Interviewer: The target is late endosomal/lysosomal adaptor and MAPK and MTOR activator 3, from Cnidaria: MSERIHQYFEDIMRRFDGVLGIIVTDRDGVPVVKVADARIPGTALRSSYLATFATATEQASKLGLSKNKNIICTFPSYQVVHFNYLPLVVSVIATSQANTGVILSLETDFRNFVKDLKSTVDGV

The starting binder is a nanobody, numbered sequentially along its chain: QVQLAETGGGLVQPGGARTLSCAASESISRFNWMGWYRQAPGKPRELVAEILRYGLKIYGDSLKGRFTISRDNAANTVNLQMNNLAPEDTALYYCNALAYEGSGRVQYWGQGTQVTVSS

A model of the two together, with the target as the first chain:
């Protein structure tokens, strides 16, 4: 089972140029699934960094604009897109040259994945 | 080196119940995935159940409802409660753990514990 899930994300990374990693975490930034290229600095994979999104998206959802869907962080050589499926978060780490719009287009695929994962574990 | 030790196997009558336990040489909080696989003679190894660090549980096909995986942090074990056992459940049951390390992942396997359901 874990290999099928890892393969799913590895296939996405292969299809989309510049995508270096996809990490599914809980609210505390602890990985549920992590697929990452060795080029990613280890600090970007740290649970303490990934946990900051849960706080940020919860605060952003208080703006009166309904639930925050995602947060995009841009850096000189990288970008990170965090998708809000709390209690789970999907974080995509990519090169700054990767097409942000293409990354955002994965929102439905990630929502379906999280939904399927939650339905598999329901009732326990 | 991480070591996983399975206990609780043995002979069980049809319709019976049994709890398997997996102890780890390190804190189970270290592992992102822990679970149980089984292999019957002449068959491929198949998923029985997995528990993810967040508490998400995944069961093999048709096993949900009869089998329950749980984590016991105090005992440092991952347990498999098996109910209404049938001869088809006869297999070698393996504990498995997966830890993410940097950009990679590492899996660990126990030696297995035999469960035999007499017909």
């Amino acid at each position: 089972m874990s290999e099928r899930i890892h393969q799913y994300f590895e296939d996405i990374m292969r299809r989309f140029d510049g995508v270096l990693g996809i990490i599914v975490t809980d609210r505390d930034g602890v990985p549920v699934v992590k697929v990452a290229d060795a080029r990613i600095p280890g600090t970007a994979l740290r649970s303490s960094y990934l946990a900051t999104f849960a706080t940020a998206t919860e605060q952003a959802s208080k703006l009166g604009l309904s639930k925050n869907k995602n947060i995009i962080c841009t850096f000189p050589s990288y970008q990170v897109v965090h998708f809000n499926y709390l209690p789970l978060v999907v974080s995509v780490i990519a090169t700054s040259q990767a097409n942000t719009g293409v990354i955002l287009s994965l929102e439905t695929d990630f929502r379906n994945f999280v939904k399927d994962l939650k339905s598999t574990v329901d009732g326990v | 080196q991480v070591q996983l030790a399975e206990t609780g196997g043995g002979l069980v009558q049809p319709g019976g119940a049994r709890t398997l336990s997996c102890a780890a040489s390190e804190s189970i909080s270290r592992f992102n995935w822990m679970g149980w696989y089984r292999q019957a003679p002449g068959k491929p190894r198949e998923l029985v159940a997995e528990i993810l660090r967040y508490g998400l549980k995944i069961y093999g096909d048709s096993l949900k409802g009869r089998f329950t995986i749980s984590r016991d942090n105090a005992a440092n074990t991952v347990n498999l409660q098996m109910n209404n056992l049938a001869p088809e459940d006869t297999a070698l049951y393996y504990c498995n753990a997966l830890a993410y390390e940097g950009s990679g992942r590492v899996q660990y396997w126990g030696q297995g514990t035999q469960v035999t359901v007499s017909s």

Where do they meet?

Designer: The nanobody's CDR1 and CDR3 loops hydrogen-bond to the backbone of a target strand, P31 to K34, and touch the N-terminal helix. CDR2 reaches a hydrophobic patch around target L88, L117 and V121. Every structure and binding outcome here comes from computation rather than experiment.

Interviewer: Call the best design so far the parent. How does a candidate with W33F, Y54F and G102D compare?

Designer: It ranks far lower, with no reliable placement on the target. In the parent, W33 hydrogen-bonds to target V32's backbone, which a phenylalanine ring cannot do. That may matter, but the other swaps also alter contact positions, beside target D26 and K34.

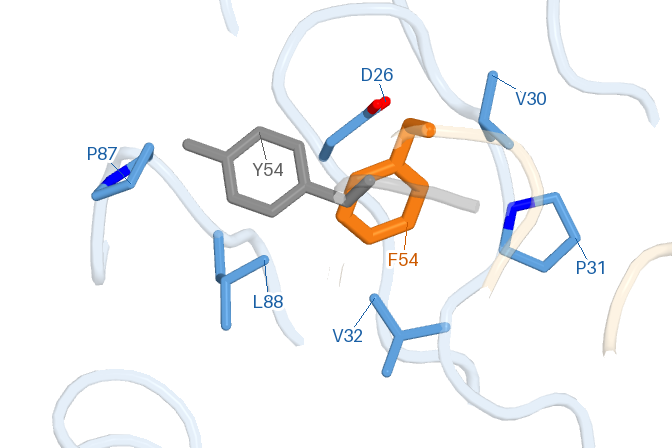
Y54F near target D26, P87 and L88, with the old side chain gray, the new one orange and target residues blue. Throughout, dashed lines are the polar contacts of just the one model drawn; the description keeps to bonds found in a majority of the models.

Interviewer: What about N32T, G102A and R105Y?

Designer: A large predicted loss, and the binding mode is uncertain. Binder N32 normally bonds to target P31's backbone, while R105 forms salt bridges with target E3 and E10. Tyrosine cannot supply that charge, though no swap is isolated here.

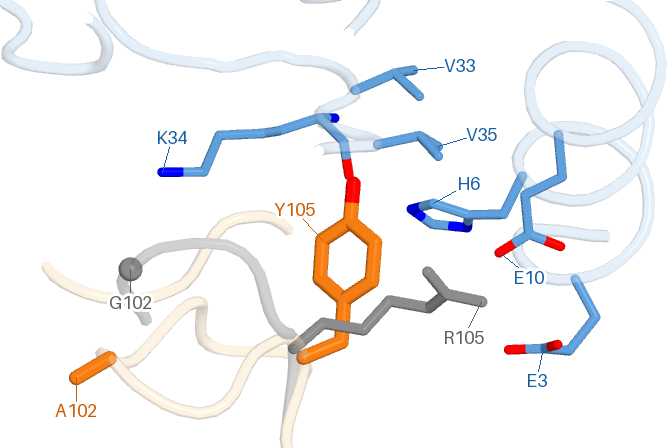
R105Y and G102A overlaid on the parent's pose, near target E3, E10 and K34.

Interviewer: And Y59T with L98V?

Designer: That candidate is predicted to bind more weakly. Binder Y59 rests on target V124, and L98 grazes target S2 and H6. Neither shorter replacement keeps a stable contact, perhaps for lack of reach.

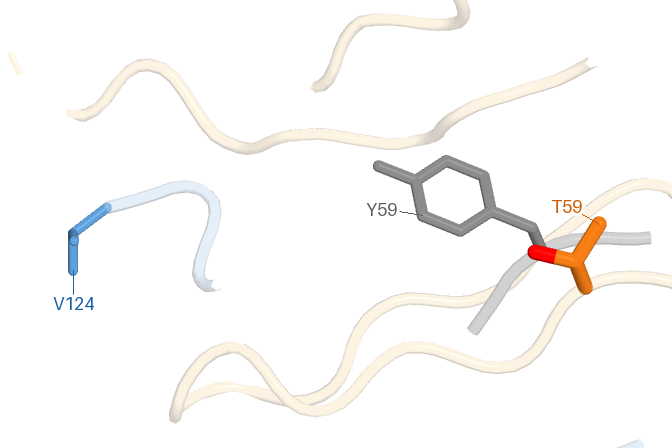
Y59T beside target V124.

Interviewer: What does Y100G do alone?

Designer: It is predicted to diminish binding sharply, leaving no convincing complex. This CDR3 tyrosine lies against target H6, P31, V33 and K34, and hydrogen-bonds to H6 and the strand backbone. Glycine removes the ring and probably loosens the loop.

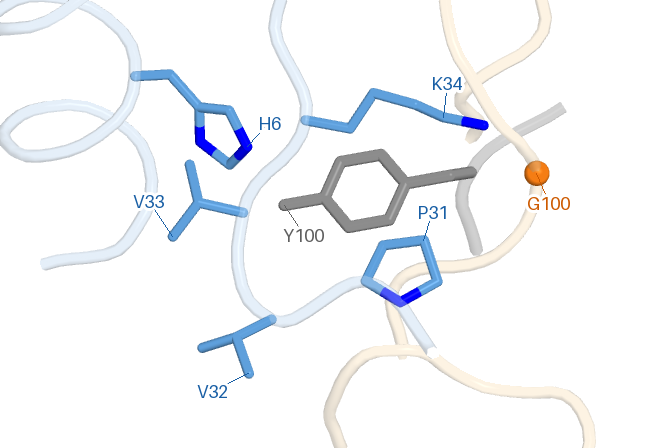
Y100G overlaid on the parent's pose, near target H6 and P31 to K34.

Interviewer: How about Y54F with L56W?

Designer: A predicted gain, so this becomes the parent. In CDR2, W56 keeps leucine's contacts with target L117 and V121 and adds L88. F54 stays against target D26, trading P87 and L88 for V32. The broad tryptophan plausibly covers the hydrophobic patch better, but either swap could contribute.

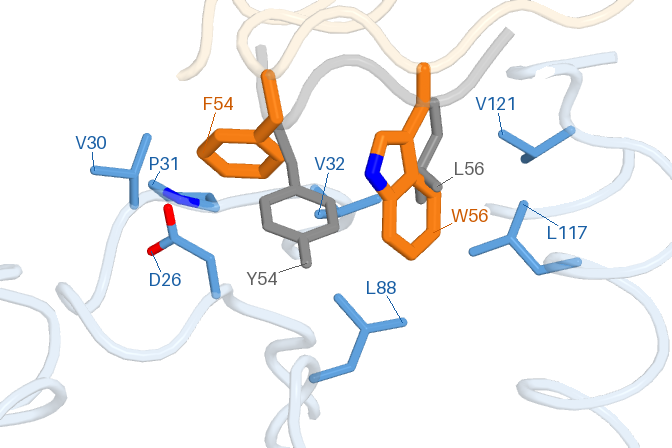
L56W and Y54F among target D26, V32, L88, L117 and V121.

Interviewer: Y59S and Y100N?

Designer: The calculation strongly disfavors them and finds no dependable pose. The parent's Y59 leans on target D122, and its Y100 spans helix and strand. Small polar groups probably cannot replace those aromatic surfaces.

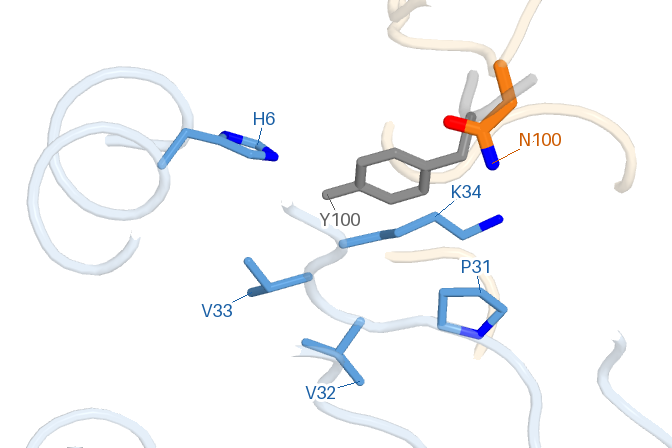
Y100N overlaid on the parent's pose, beside target H6 and P31 to K34.

Interviewer: What happens with N32K and Y59L?

Designer: They rank far lower, with the docking unresolved. A long lysine may be unable to copy N32's bond to target P31, while leucine replaces the ring against target D122. Their effects cannot be separated.

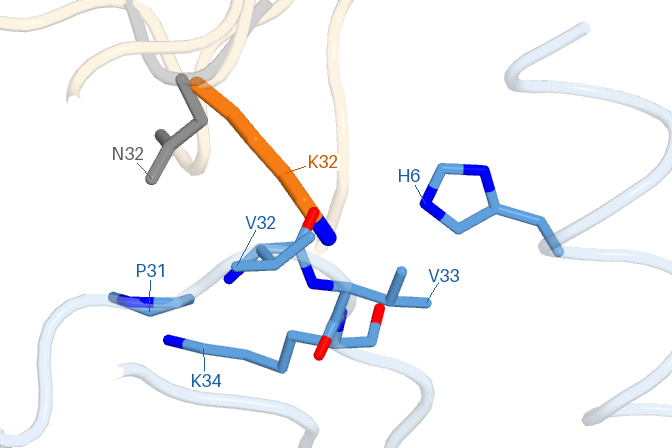
N32K overlaid on the parent's pose, near target P31 and V32.

Interviewer: And E50Y by itself?

Designer: It is predicted to bind more weakly. Binder E50 only brushes target M1 and S2, whereas tyrosine presses against S2 and hydrogen-bonds to it. However, binder L52 loses target V32, suggesting that the bulkier residue disturbs the neighboring fit.

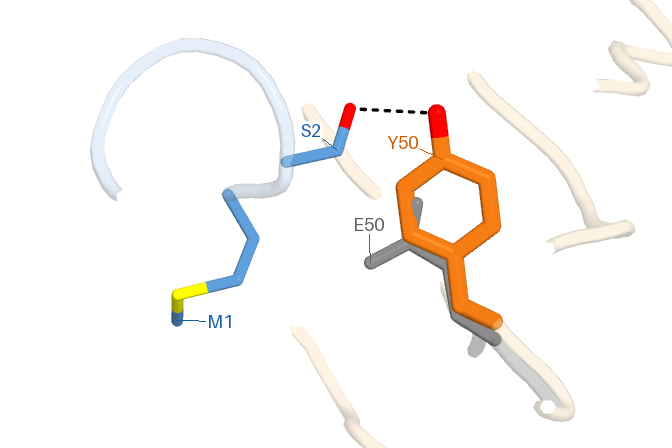
E50Y beside target M1 and S2.

Interviewer: What of I58F, G102Y and S103H?

Designer: Together they are predicted to boost binding, and all carry forward. F58 keeps target M1 and V121 and adds L117 and T120. In CDR3, Y102 reaches target G42 and L45, while H103 trades target A36 for A38, I40 and L45, bonding to I40's backbone. Binder E50 also gains hydrogen bonds to target M1 and S2. Wider coverage is the likely benefit, though no swap earns sole credit.

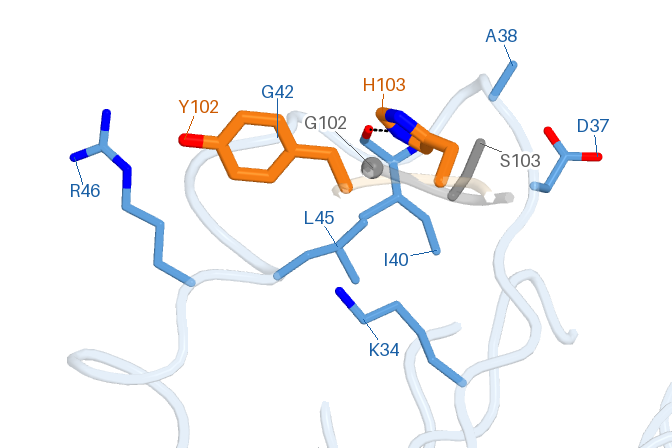
S103H and G102Y near target A38, I40, G42 and L45.

Interviewer: How do L98E, Y102D and H103K fare?

Designer: They bring a large predicted loss. E98 gains a hydrogen bond to target S2, but neither D102 nor K103 holds onto the target. Releasing the target surface from A38 to L45 may explain the result.

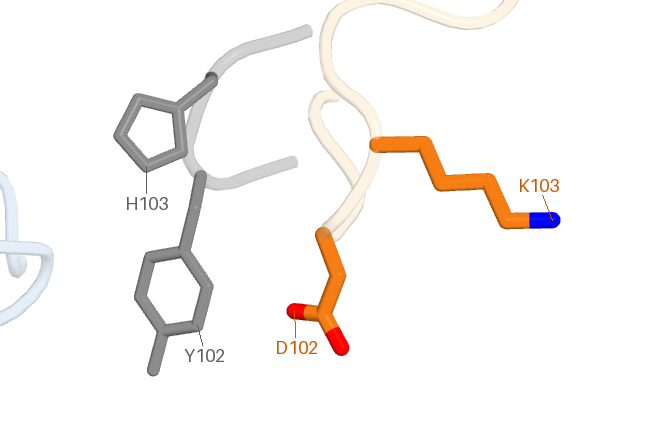
H103K and Y102D, with the parent overlaid on the new pose and no target residue close enough to draw.

Interviewer: E50Y together with Y102Q?

Designer: That pair is strongly disfavored by the calculation. Y50 still bonds to target S2 but lacks glutamate's bonds to the M1 and S2 backbone. Q102 keeps target G42 while losing L45 and the backbone bond to K34. Both swaps may contribute.

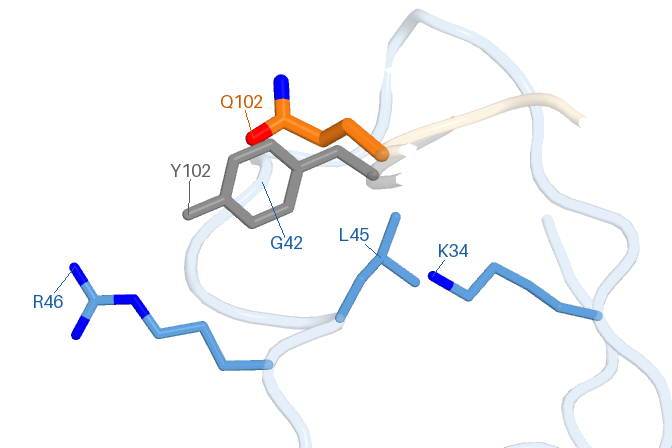
Y102Q near target K34, G42 and L45.

Interviewer: What about F54Y, F58E and E101A?

Designer: This candidate is predicted to bind much more weakly. Y54 gains a hydrogen bond to target D26, and A101 retains the backbone bond to target K34. E58, however, loses target L117, T120 and V121. A charge beside that largely hydrophobic patch is the likeliest cause, though it isn't isolated.

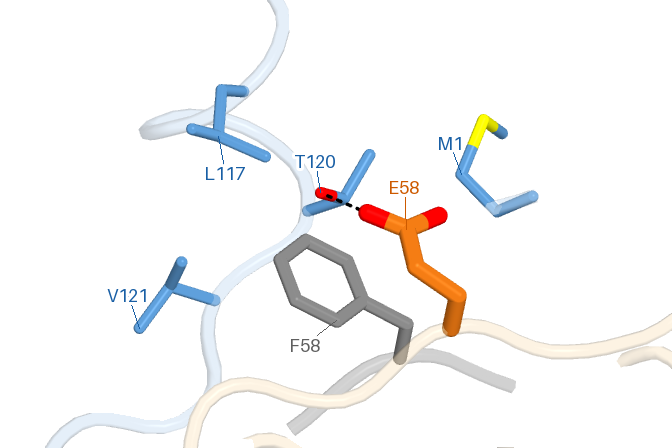
F58E near target M1, L117, T120 and V121.

Interviewer: And R53Q, F58W and Y100V?

Designer: They rank far lower, without a trustworthy pose. The parent's R53 touches target V30, and its F58 sits where tryptophan might be crowded. Given Y100G, losing the tyrosine against the target strand is a reasonable suspect.

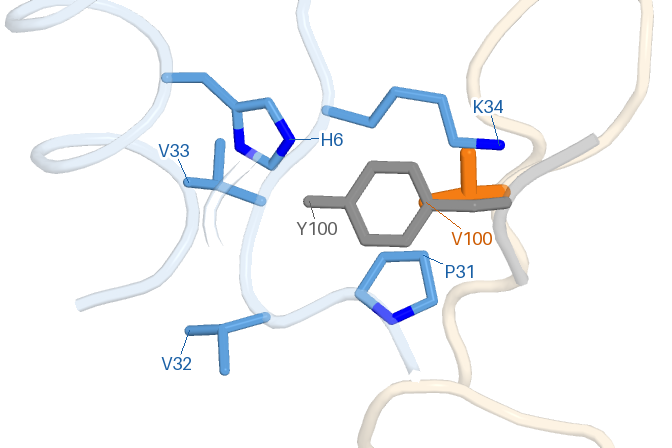
Y100V overlaid on the parent's pose, near target H6 and P31 to K34.

Interviewer: L52T with Y100M?

Designer: Another large predicted loss, with no clear binding mode. Both parent residues touch target V32. Threonine offers less hydrophobic surface than leucine, and methionine lacks tyrosine's flat ring and hydroxyl, so either could undermine the fit.

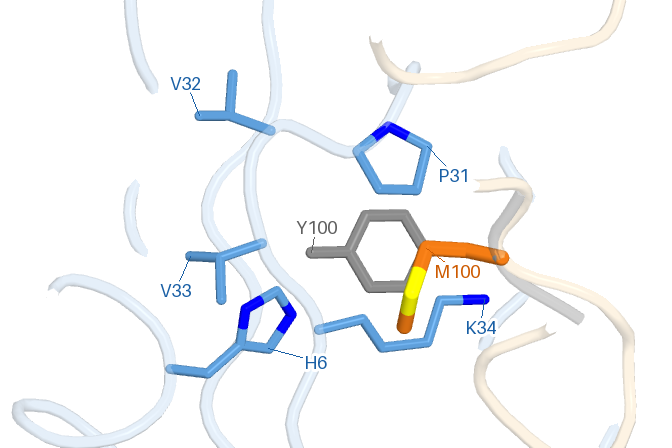
Y100M overlaid on the parent's pose, beside target H6, V32 and K34.

Interviewer: What does Y102D do alone?

Designer: It is predicted to bind more tightly and becomes the parent. D102 keeps target G42, gives up L45 and the K34 bond, and forms a salt bridge with target R46. That pairing seems to outweigh the losses, which include binder Y100's hydrogen bonds. It also suggests that the earlier loss with L98E and H103K comes from those swaps or the combination.

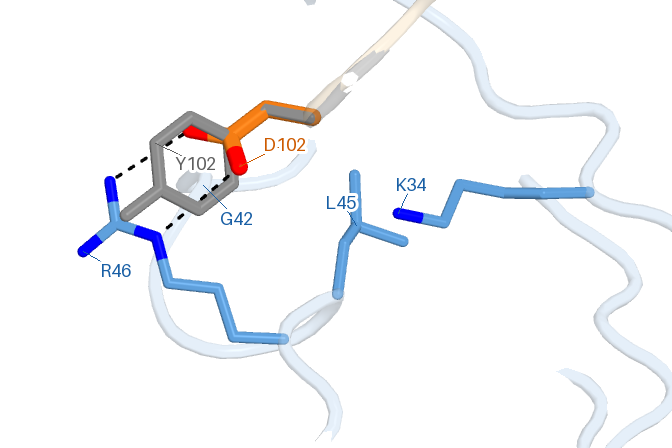
Y102D near target G42, L45 and R46.

Interviewer: How about N32Y and W33Q?

Designer: They are predicted to diminish binding greatly. Both CDR1 positions lose their bonds to the target backbone at P31 and V32. Y32 instead touches target S2 and H6, and Q33 bonds to S2 but loses tryptophan's contacts with M1 and I5. The new helix contacts apparently cannot replace the grip on the strand.

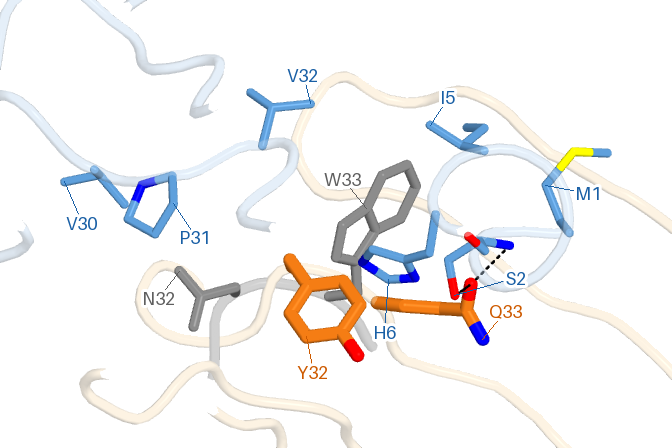
W33Q and N32Y near target S2, H6, P31 and V32.

Interviewer: And K57F, Y100I and E101W?

Designer: That candidate ranks lower. F57 touches target D122 without the parent's backbone-to-backbone bond, and I100 keeps target P31 and K34 but loses V33. W101 merely preserves the backbone bond to K34. Either lost contact could contribute.

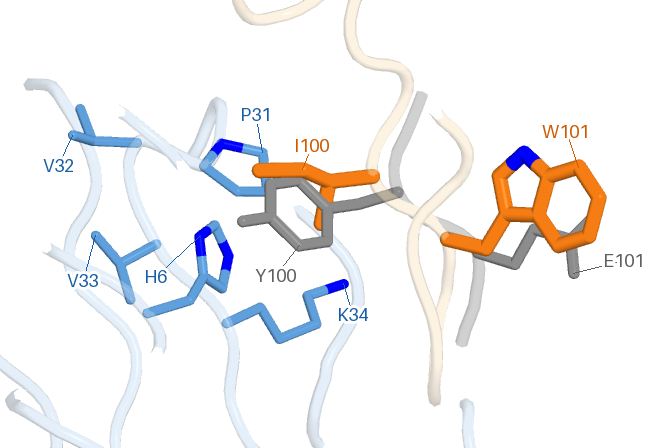
Y100I and E101W near target P31, V33 and K34.

Interviewer: Which design comes out best?

Designer: The one carrying Y54F, L56W, I58F, G102D and S103H, which ranks far higher than the start and has a confidently predicted interface: QVQLAETGGGLVQPGGARTLSCAASESISRFNWMGWYRQAPGKPRELVAEILRFGWKFYGDSLKGRFTISRDNAANTVNLQMNNLAPEDTALYYCNALAYEDHGRVQYWGQGTQVTVSS

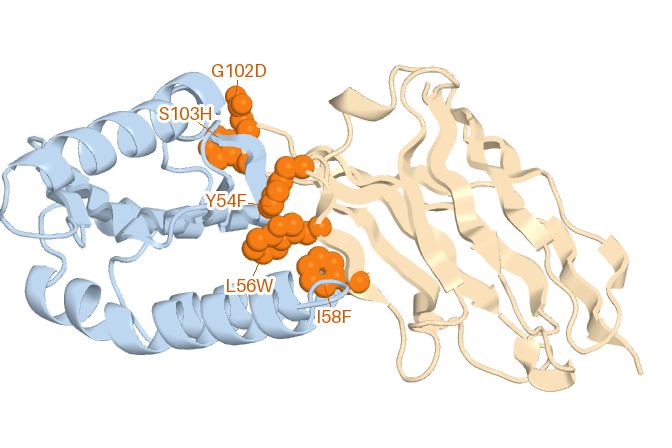
The final complex, with the target pale blue, the binder pale orange and side chains that differ from the start as orange spheres.

Interviewer: So what does this target want from a binder?

Designer: The predictions favor holding the target strand with binder N32, W33 and Y100. Every candidate replacing one ranks lower, although only Y100 is changed alone. In CDR2, they favor aromatic F54, W56 and F58 over target V32, L88, L117 and V121, with binder E50 bonding to the target's N-terminus and Y59 against its D122. In CDR3, they favor acidic D102 facing target R46, H103 bonding to target I40's backbone, and basic R105 facing target E3.

They argue against shrinking the binder's aromatic anchors, placing tyrosine at 50 and, less certainly, putting a charge at 58. New contacts elsewhere do not appear to make up for releasing the strand.